User: What is the target, and where does the binder sit?

Reply: It is a diguanylate cyclase from Vibrio ishigakensis, possibly a single domain of it. The site is mostly helical, with some strand and loop residues. All structures and binding effects here are predicted, and none are measured.

User: These are the starting sequences.

Target: MQDELTSLPNRRYFVYTLKNLVRNAKYTRTQFAVINLDLDGFKSINDEYGHTSGDLLLKQVARVLRSAVRATDVVARVGGDEFLIIASRIAQESEVTKLVEGIQHKVESENYLVRGAMVKTQVSIGFSMYKDKQTTFDNLLSSADINMYKNKALKRKLKGLRQEEKDAVNALENHD

Binder, 63 residues: GAAELRRRYPEQFLEIYFVEHPADPGETPAARRARAARVERTPGFQRALDSRLRRHAWLLSDD

Predicted complex (target, then binder):
Amino acid sequence: MQDELTSLPNRRYFVYTLKNLVRNAKYTRTQFAVINLDLDGFKSINDEYGHTSGDLLLKQVARVLRSAVRATDVVARVGGDEFLIIASRIAQESEVTKLVEGIQHKVESENYLVRGAMVKTQVSIGFSMYKDKQTTFDNLLSSADINMYKNKALKRKLKGLRQEEKDAVNALENHD
Amino acid sequence: GAAELRRRYPEQFLEIYFVEHPADPGETPAARRARAARVERTPGFQRALDSRLRRHAWLLSDD
């Protein structure tokens, strides 16, 4: 069960794998994380460079994501510009935070070749952890989604504040 | 389950809204609850919430 474009595991494989992991984990003391990742501005890449360029970007991002995680981790493309990751064999949350920071750095530092242009892309990432038997399958998925969207909201808020600072500085510089 | 998710998603999704639209300093818990209720009634919030609920359902679907 693979995504035709990227050859990563697809949506159905990811969901099946995660359900089994949650089922088995409540009989053990294993910890793992679900990581939800979206490409920022993917629509703009398609609009500016065409859908072939969007597809080229997705293939390259898939390769970078695979390289940023362990062989035992699952990287899936679930649709459009959205990826889900299962990070296994995690002892504590700080390991997931470090992994997420590494993923973000690798994806954002790479230059991507799309139909005659080199582009960069940013990502929004959220994660959730299975900690114990009270952690449900639905909560894992929903919390990773919500945490990703909280990070998107924070990024938009900070970008707005930086623009307001630039506008204020420009206004001061234009006074006599 | 589904019932729990429908209850929990709105609470978490309101936190996203409040990151983007922080309260004035000194907002009381009662004022925050009133603001939350007004936000929940807006069509924009409901569309965004429905979008995330539909995505969750789609993720789990056989299609």
């Amino acid at each position: 069960m693979q995504d035709e474009l990227t050859s990563l595991p697809n949506r159905r494989y990811f969901v099946y794998t995660l359900k089994n992991l949650v089922r088995n984990a409540k009989y053990t003391r294993t910890q793992f994380a679900v990581i939800n990742l979206d490409l920022d501005g993917f629509k703009s890449i398609n609009d500016e460079y065409g859908h072939t360029s969007g597809d080229l970007l997705l293939k390259q991002v898939a390769r970078v994501l695979r390289s940023a995680v362990r062989a035992t981790d699952v990287v899936a493309r679930v649709g459009g510009d959205e990826f889900l990751i299962i990070a296994s064999r995690i002892a504590q949350e700080s390991e997931v935070t470090k992994l997420v920071e590494g993923i973000q750095h690798k994806v954002e530092s790479e230059n991507y070749l799309v139909r005659g242009a080199m582009v960069k892309t940013q990502v929004s990432i959220g994660f959730s952890m299975y900690k114990d038997k009270q952690t449900t399958f639905d909560n894992l998925l929903s919390s990773a989604d919500i945490n990703m969207y909280k990070n998107k909201a924070l990024k938009r808020k900070l970008k707005g504040l930086r623009q307001e600072e630039k506008d204020a500085v420009n206004a001061l510089e234009n006074h006599d | 389950g589904a019932a729990e998710l429908r209850r929990r998603y709105p609470e978490q999704f309101l936190e996203i809204y409040f990151v983007e639209h922080p309260a004035d300093p000194g907002e009381t818990p009662a004022a925050r609850r009133a603001r939350a209720a007004r936000v929940e009634r807006t069509p924009g919030f409901q569309r965004a919430l429905d979008s995330r609920l539909r995505r969750h359902a789609w993720l789990l679907s056989d299609d």

Each design mutates the incumbent, the best binder so far, and is compared with it. What happens with G1I, R52M, H56L and D62A?

Reply: The modelled interface deteriorates sharply, leaving no reliable pose. In the starting binder, Arg52 on helix 3 forms a salt bridge with target Asp145 and a hydrogen bond with Tyr149, while His56 hydrogen-bonds to target Asp138. Methionine and leucine cannot replace those bonds, though no single mutation is isolated.

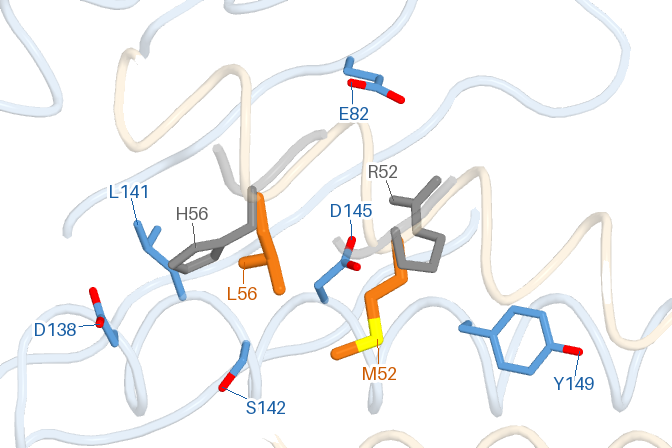
H56L and R52M near target Asp138, Asp145 and Tyr149, with old side chains gray, new ones orange and target residues blue. Only one of the repeated predictions is pictured each time, with dashes for its possible hydrogen bonds; the text counts only contacts that most of the models share.

User: What about R8K, E20S, R52W and S61F?

Reply: The modelled interface deteriorates badly, and the binder's placement is uncertain. Tryptophan removes Arg52's charge, and serine cannot keep the salt bridge from Glu20, on binder helix 1, to target Arg156.

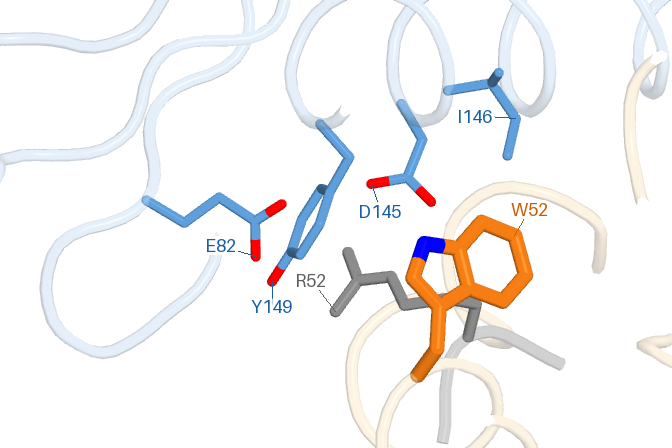
R52W, overlaid on the incumbent's pose, near target Glu82, Asp145 and Tyr149.

User: And Q12I, R52L, L60M and D62Y?

Reply: They bring a large deterioration in the modelled interface, with no dependable pose. The binder loses Arg52, along with Gln12, which rests on target Ile146, and Leu60, which covers target Val15 and Phe137.

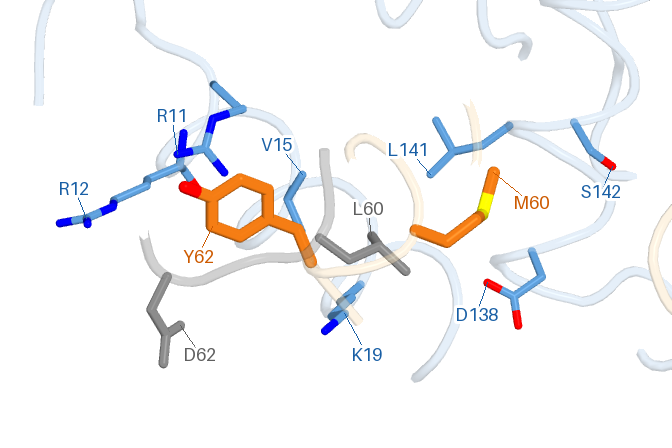
D62Y and L60M, overlaid on the incumbent's pose, near target Arg11, Arg12 and Val15.

User: How do F13G, E20R, P22K and L59I fare?

Reply: The modelled interface deteriorates steeply, and no clear pose emerges. Binder Leu59 nestles among target Arg11, Val78, Leu84 and Leu141, where isoleucine's branching near the backbone may fit poorly. E20R could also repel target Arg156.

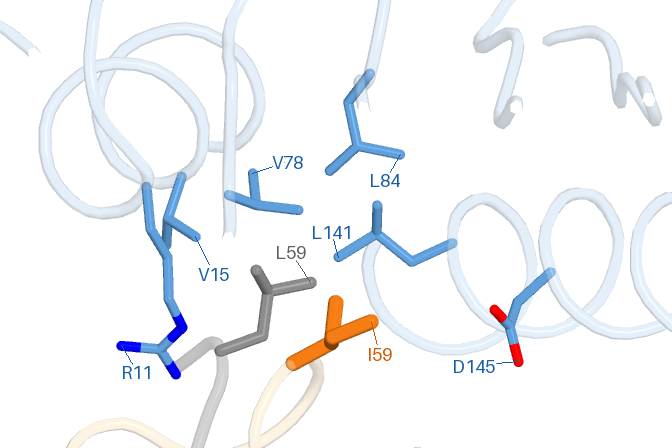
L59I among target Arg11, Val78, Leu84 and Leu141.

User: What do E4Y, E15H, R52Q and D63L do?

Reply: The modelled interface deteriorates greatly, with the docking unresolved. Glutamine can hydrogen-bond but lacks Arg52's charge, and E15H removes the binder carboxylate paired with target Lys150.

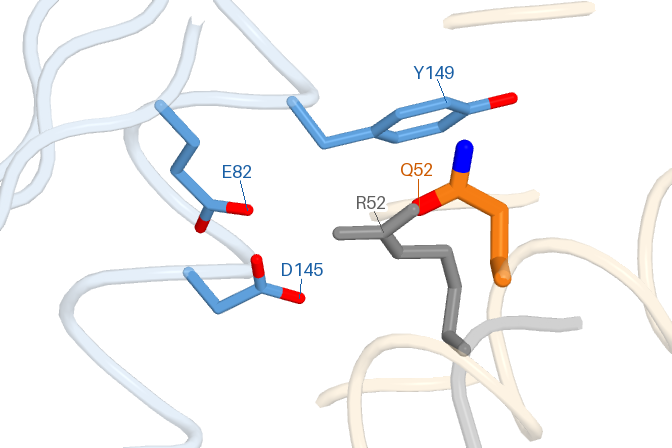
R52Q near target Glu82, Asp145 and Tyr149.

User: Take E4L, Q12R, W58F and L59I.

Reply: The modelled interface deteriorates, though less severely, and again lacks a trustworthy pose. Binder Trp58 lies against target Arg11 and Val78, so changing it together with Leu59 may disturb that patch.

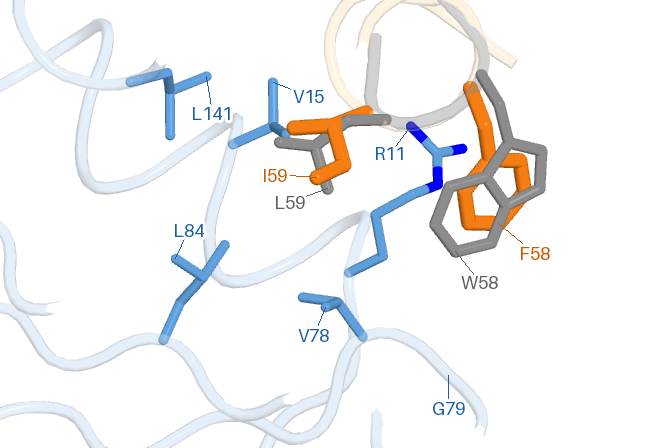
L59I and W58F near target Arg11, Val78 and Leu84.

User: What follows from Q12K, V19I, E20Q and L59V?

Reply: A large deterioration of the modelled interface, with no settled pose. Valine may underfill the space that binder Leu59 occupies, and neutral glutamine gives up Glu20's salt bridge to target Arg156.

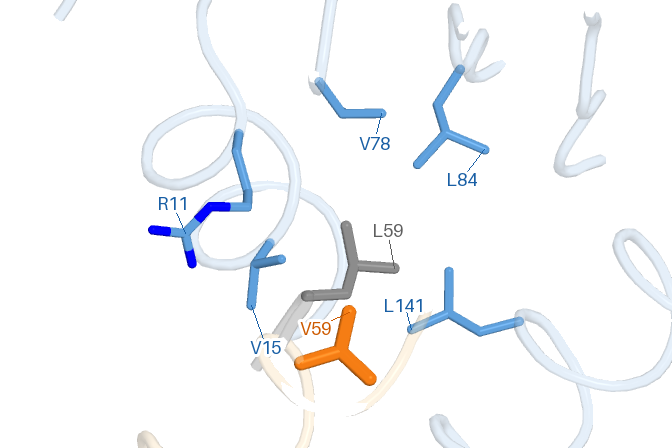
L59V, overlaid on the incumbent's pose, near target Val78, Leu84 and Leu141.

User: How about E4D, P22R, L59E and D63N?

Reply: The modelled interface deteriorates heavily, and the binder has no convincing placement. L59E would put a charge among greasy target side chains, while P22R swaps a loop proline touching target Lys157 for a potentially repulsive arginine.

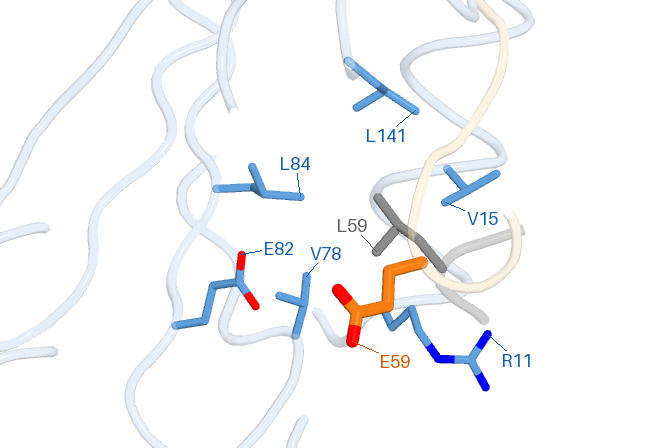
L59E, overlaid on the incumbent's pose, near target Val78, Glu82 and Leu84.

User: And E4F, L5Q, H56E and L60F?

Reply: Here the modelled interface deteriorates sharply, without a reliable pose. Glutamate at binder position 56 would face target Asp138, plausibly turning a hydrogen bond into repulsion. Phenylalanine may also crowd Leu60's spot.

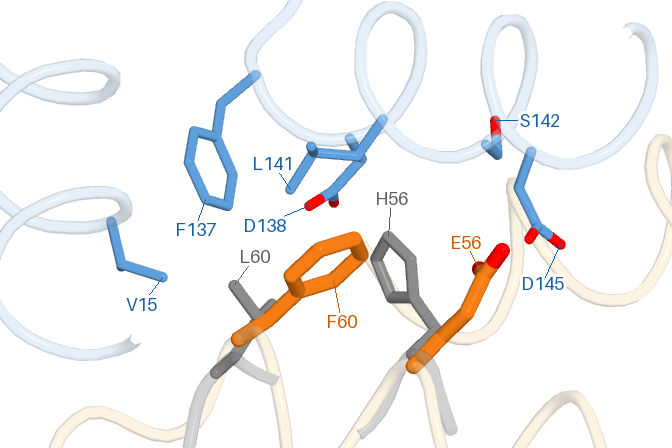
L60F and H56E near target Phe137, Asp138 and Leu141.

User: What comes of R8K, Y9E, F13L and L60W?

Reply: The modelled interface deteriorates by a wide margin, leaving the pose in doubt. Binder Tyr9 lies on target Ser142 and Ile146 and hydrogen-bonds to Asp145. Glutamate loses the ring and would bring like charges together.

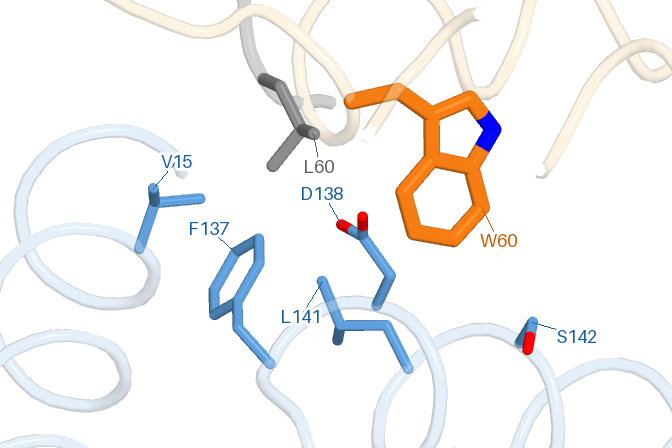
L60W near target Val15, Phe137 and Asp138.

User: Consider E15Q, R52K, S61N and D62S.

Reply: The modelled interface deteriorates greatly, with no firm pose. Lysine keeps binder Arg52's charge but lacks its flat, branched tip, which may be needed to engage target Asp145 and Tyr149 together. The accompanying mutations leave that unproven.

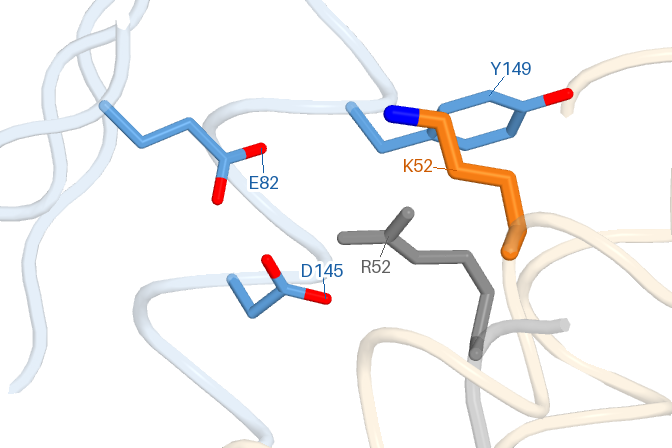
R52K near target Glu82, Asp145 and Tyr149.

User: What about V19I, A48Q, R55F and W58R?

Reply: The modelled interface improves greatly, and this design becomes the incumbent. On the binder, Ile19 adds target Lys150 to valine's contacts with Ala153 and Leu154, and Gln48 newly reaches target Tyr149. Phe55 trades arginine's salt bridges to target Glu82 and Asp145 for packing on Val78 and Glu82, while binder Arg52 picks up the Glu82 bridge. Arg58 loses tryptophan's packing but keeps the backbone hydrogen bond to target Arg11. Broader packing may explain the gain, but no mutation can be credited alone.

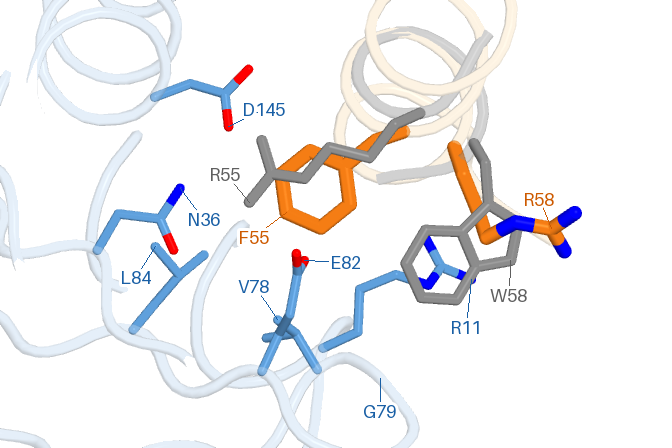
R55F and W58R near target Arg11, Val78, Glu82 and Asp145.

User: From there, what do F13M, Q48L, L59M and L60W do?

Reply: The modelled interface deteriorates. On the binder, Met13 loses the ring's contact with target Ile146, while Leu48 still touches target Tyr149. Met59 leaves target Val78 for Phe14 and Val15, and Trp60 adds a hydrogen bond to target Asp138. The new contacts apparently do not make up for the losses.

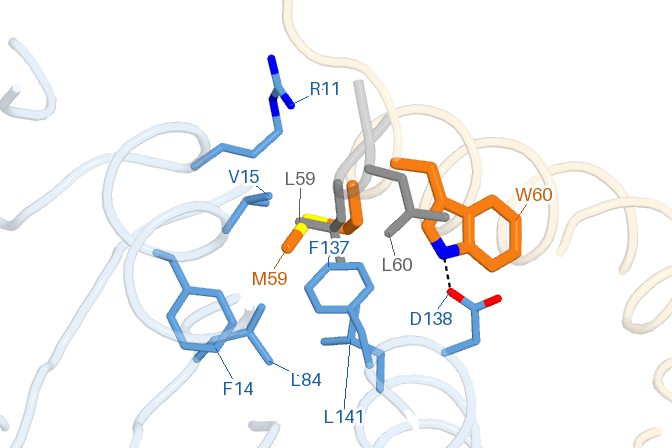
L59M and L60W near target Phe14, Val15, Phe137 and Asp138.

User: And L5F, R52T, F55W and L59I?

Reply: The deterioration in the modelled interface is large, and no credible pose remains. Threonine is short and uncharged, so it cannot bridge target Glu82 and Asp145 as binder Arg52 does. The neighboring hydrophobic contacts are reshaped too.

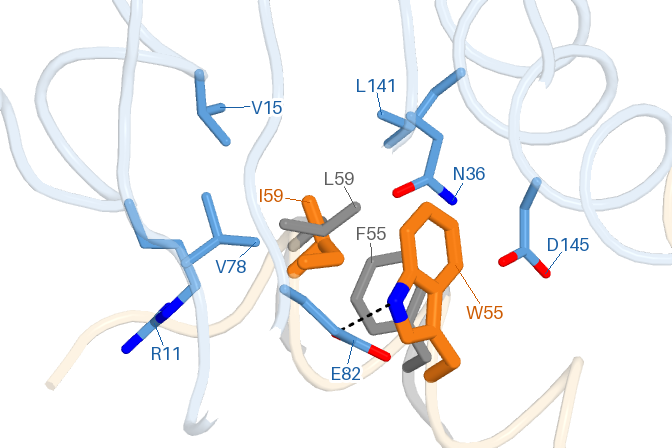
L59I and F55W near target Val78, Glu82 and Leu141.

User: How do I19F, E20A, H56F and L60F fare?

Reply: The modelled interface deteriorates sharply. Binder Phe19 loses target Lys150, Ala20 drops the salt bridge to target Arg156, and Phe56 shifts from target Asp138 toward Asp145. Binder Phe60 adds target Leu141, but Arg52's hydrogen bond to target Tyr149 disappears. The lost polar bonds may outweigh the added packing.

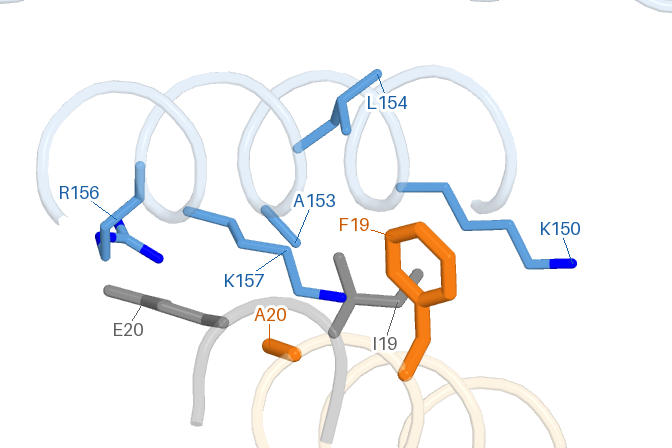
I19F and E20A near target Lys150, Ala153, Leu154 and Arg156.

User: What happens with L5Q, P10L, G44E and D50E?

Reply: The modelled interface improves, making this the incumbent. Binder Leu5 only grazes target Ser142, whereas Gln5 packs against Asp138 and hydrogen-bonds to Asn139 and Ser142, suiting that polar patch. Binder Arg8 gains a hydrogen bond to target Ser143, though a few contacts elsewhere fade. The other mutations make no lasting target contact, but replacing helical proline and glycine may steady the binder, so the credit stays open.

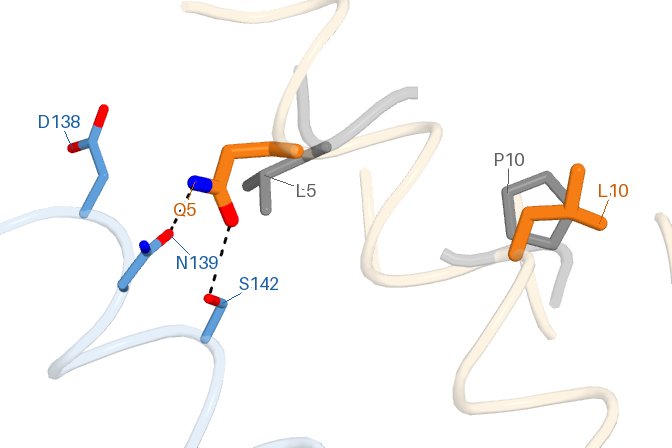
L5Q and P10L, with target Asp138, Asn139 and Ser142.

User: What about Y9F, E15R, H56Y and R58W?

Reply: They make the modelled interface deteriorate. Without its hydroxyl, binder Phe9 loses the hydrogen bond to target Asp145, and it leaves Ile146. Binder Tyr56 trades target Asp138 for Leu141, Gln5's hydrogen bonds vanish, and position 15 stays off the target. Binder Trp58 regains packing on target Arg11 and Val78, which seemingly does not compensate.

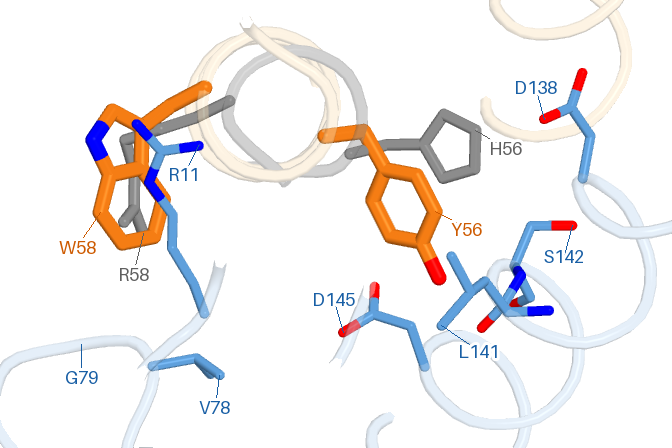
H56Y and R58W near target Arg11, Val78, Asp138 and Leu141.

User: Which design is best overall?

Reply: The one carrying V19I, A48Q, R55F and W58R plus L5Q, P10L, G44E and D50E. Its modelled interface is confidently placed and greatly improved over the start.

Its sequence is: GAAEQRRRYLEQFLEIYFIEHPADPGETPAARRARAARVERTPEFQRQLESRLRFHARLLSDD

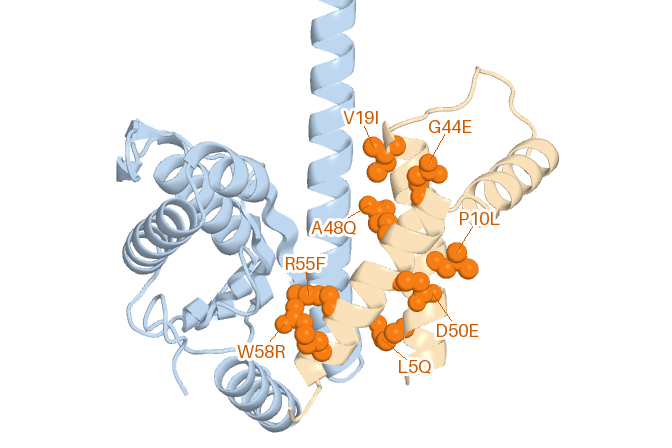
The final complex, with the target pale blue, the binder pale orange and side chains that differ from the start as orange spheres.

User: So what does this target want from a binder?

Reply: On binder helix 3, the predictions favor Arg52 for target Glu82, Asp145 and Tyr149, with Gln48 also on Tyr149. They favor hydrophobic Phe55, Leu59 and Leu60 over the target's Val78, Leu84, Leu141 and Phe137, and His56 beside target Asp138. The binder's tail holds target Arg11 through backbone hydrogen bonds.

On binder helix 1, they favor polar Gln5 and Arg8 at target Asn139 and Ser142, aromatic Tyr9 and Phe13 on target Ile146, aliphatic Ile19 on target Ala153 and Leu154, and acidic Glu20 opposite target Arg156.

They disfavor replacing binder Arg52, Leu59, Glu20, His56 or Leu60, even conservatively, and placing acids against the target's aspartates. Because mutations always come in groups, these preferences are inferences.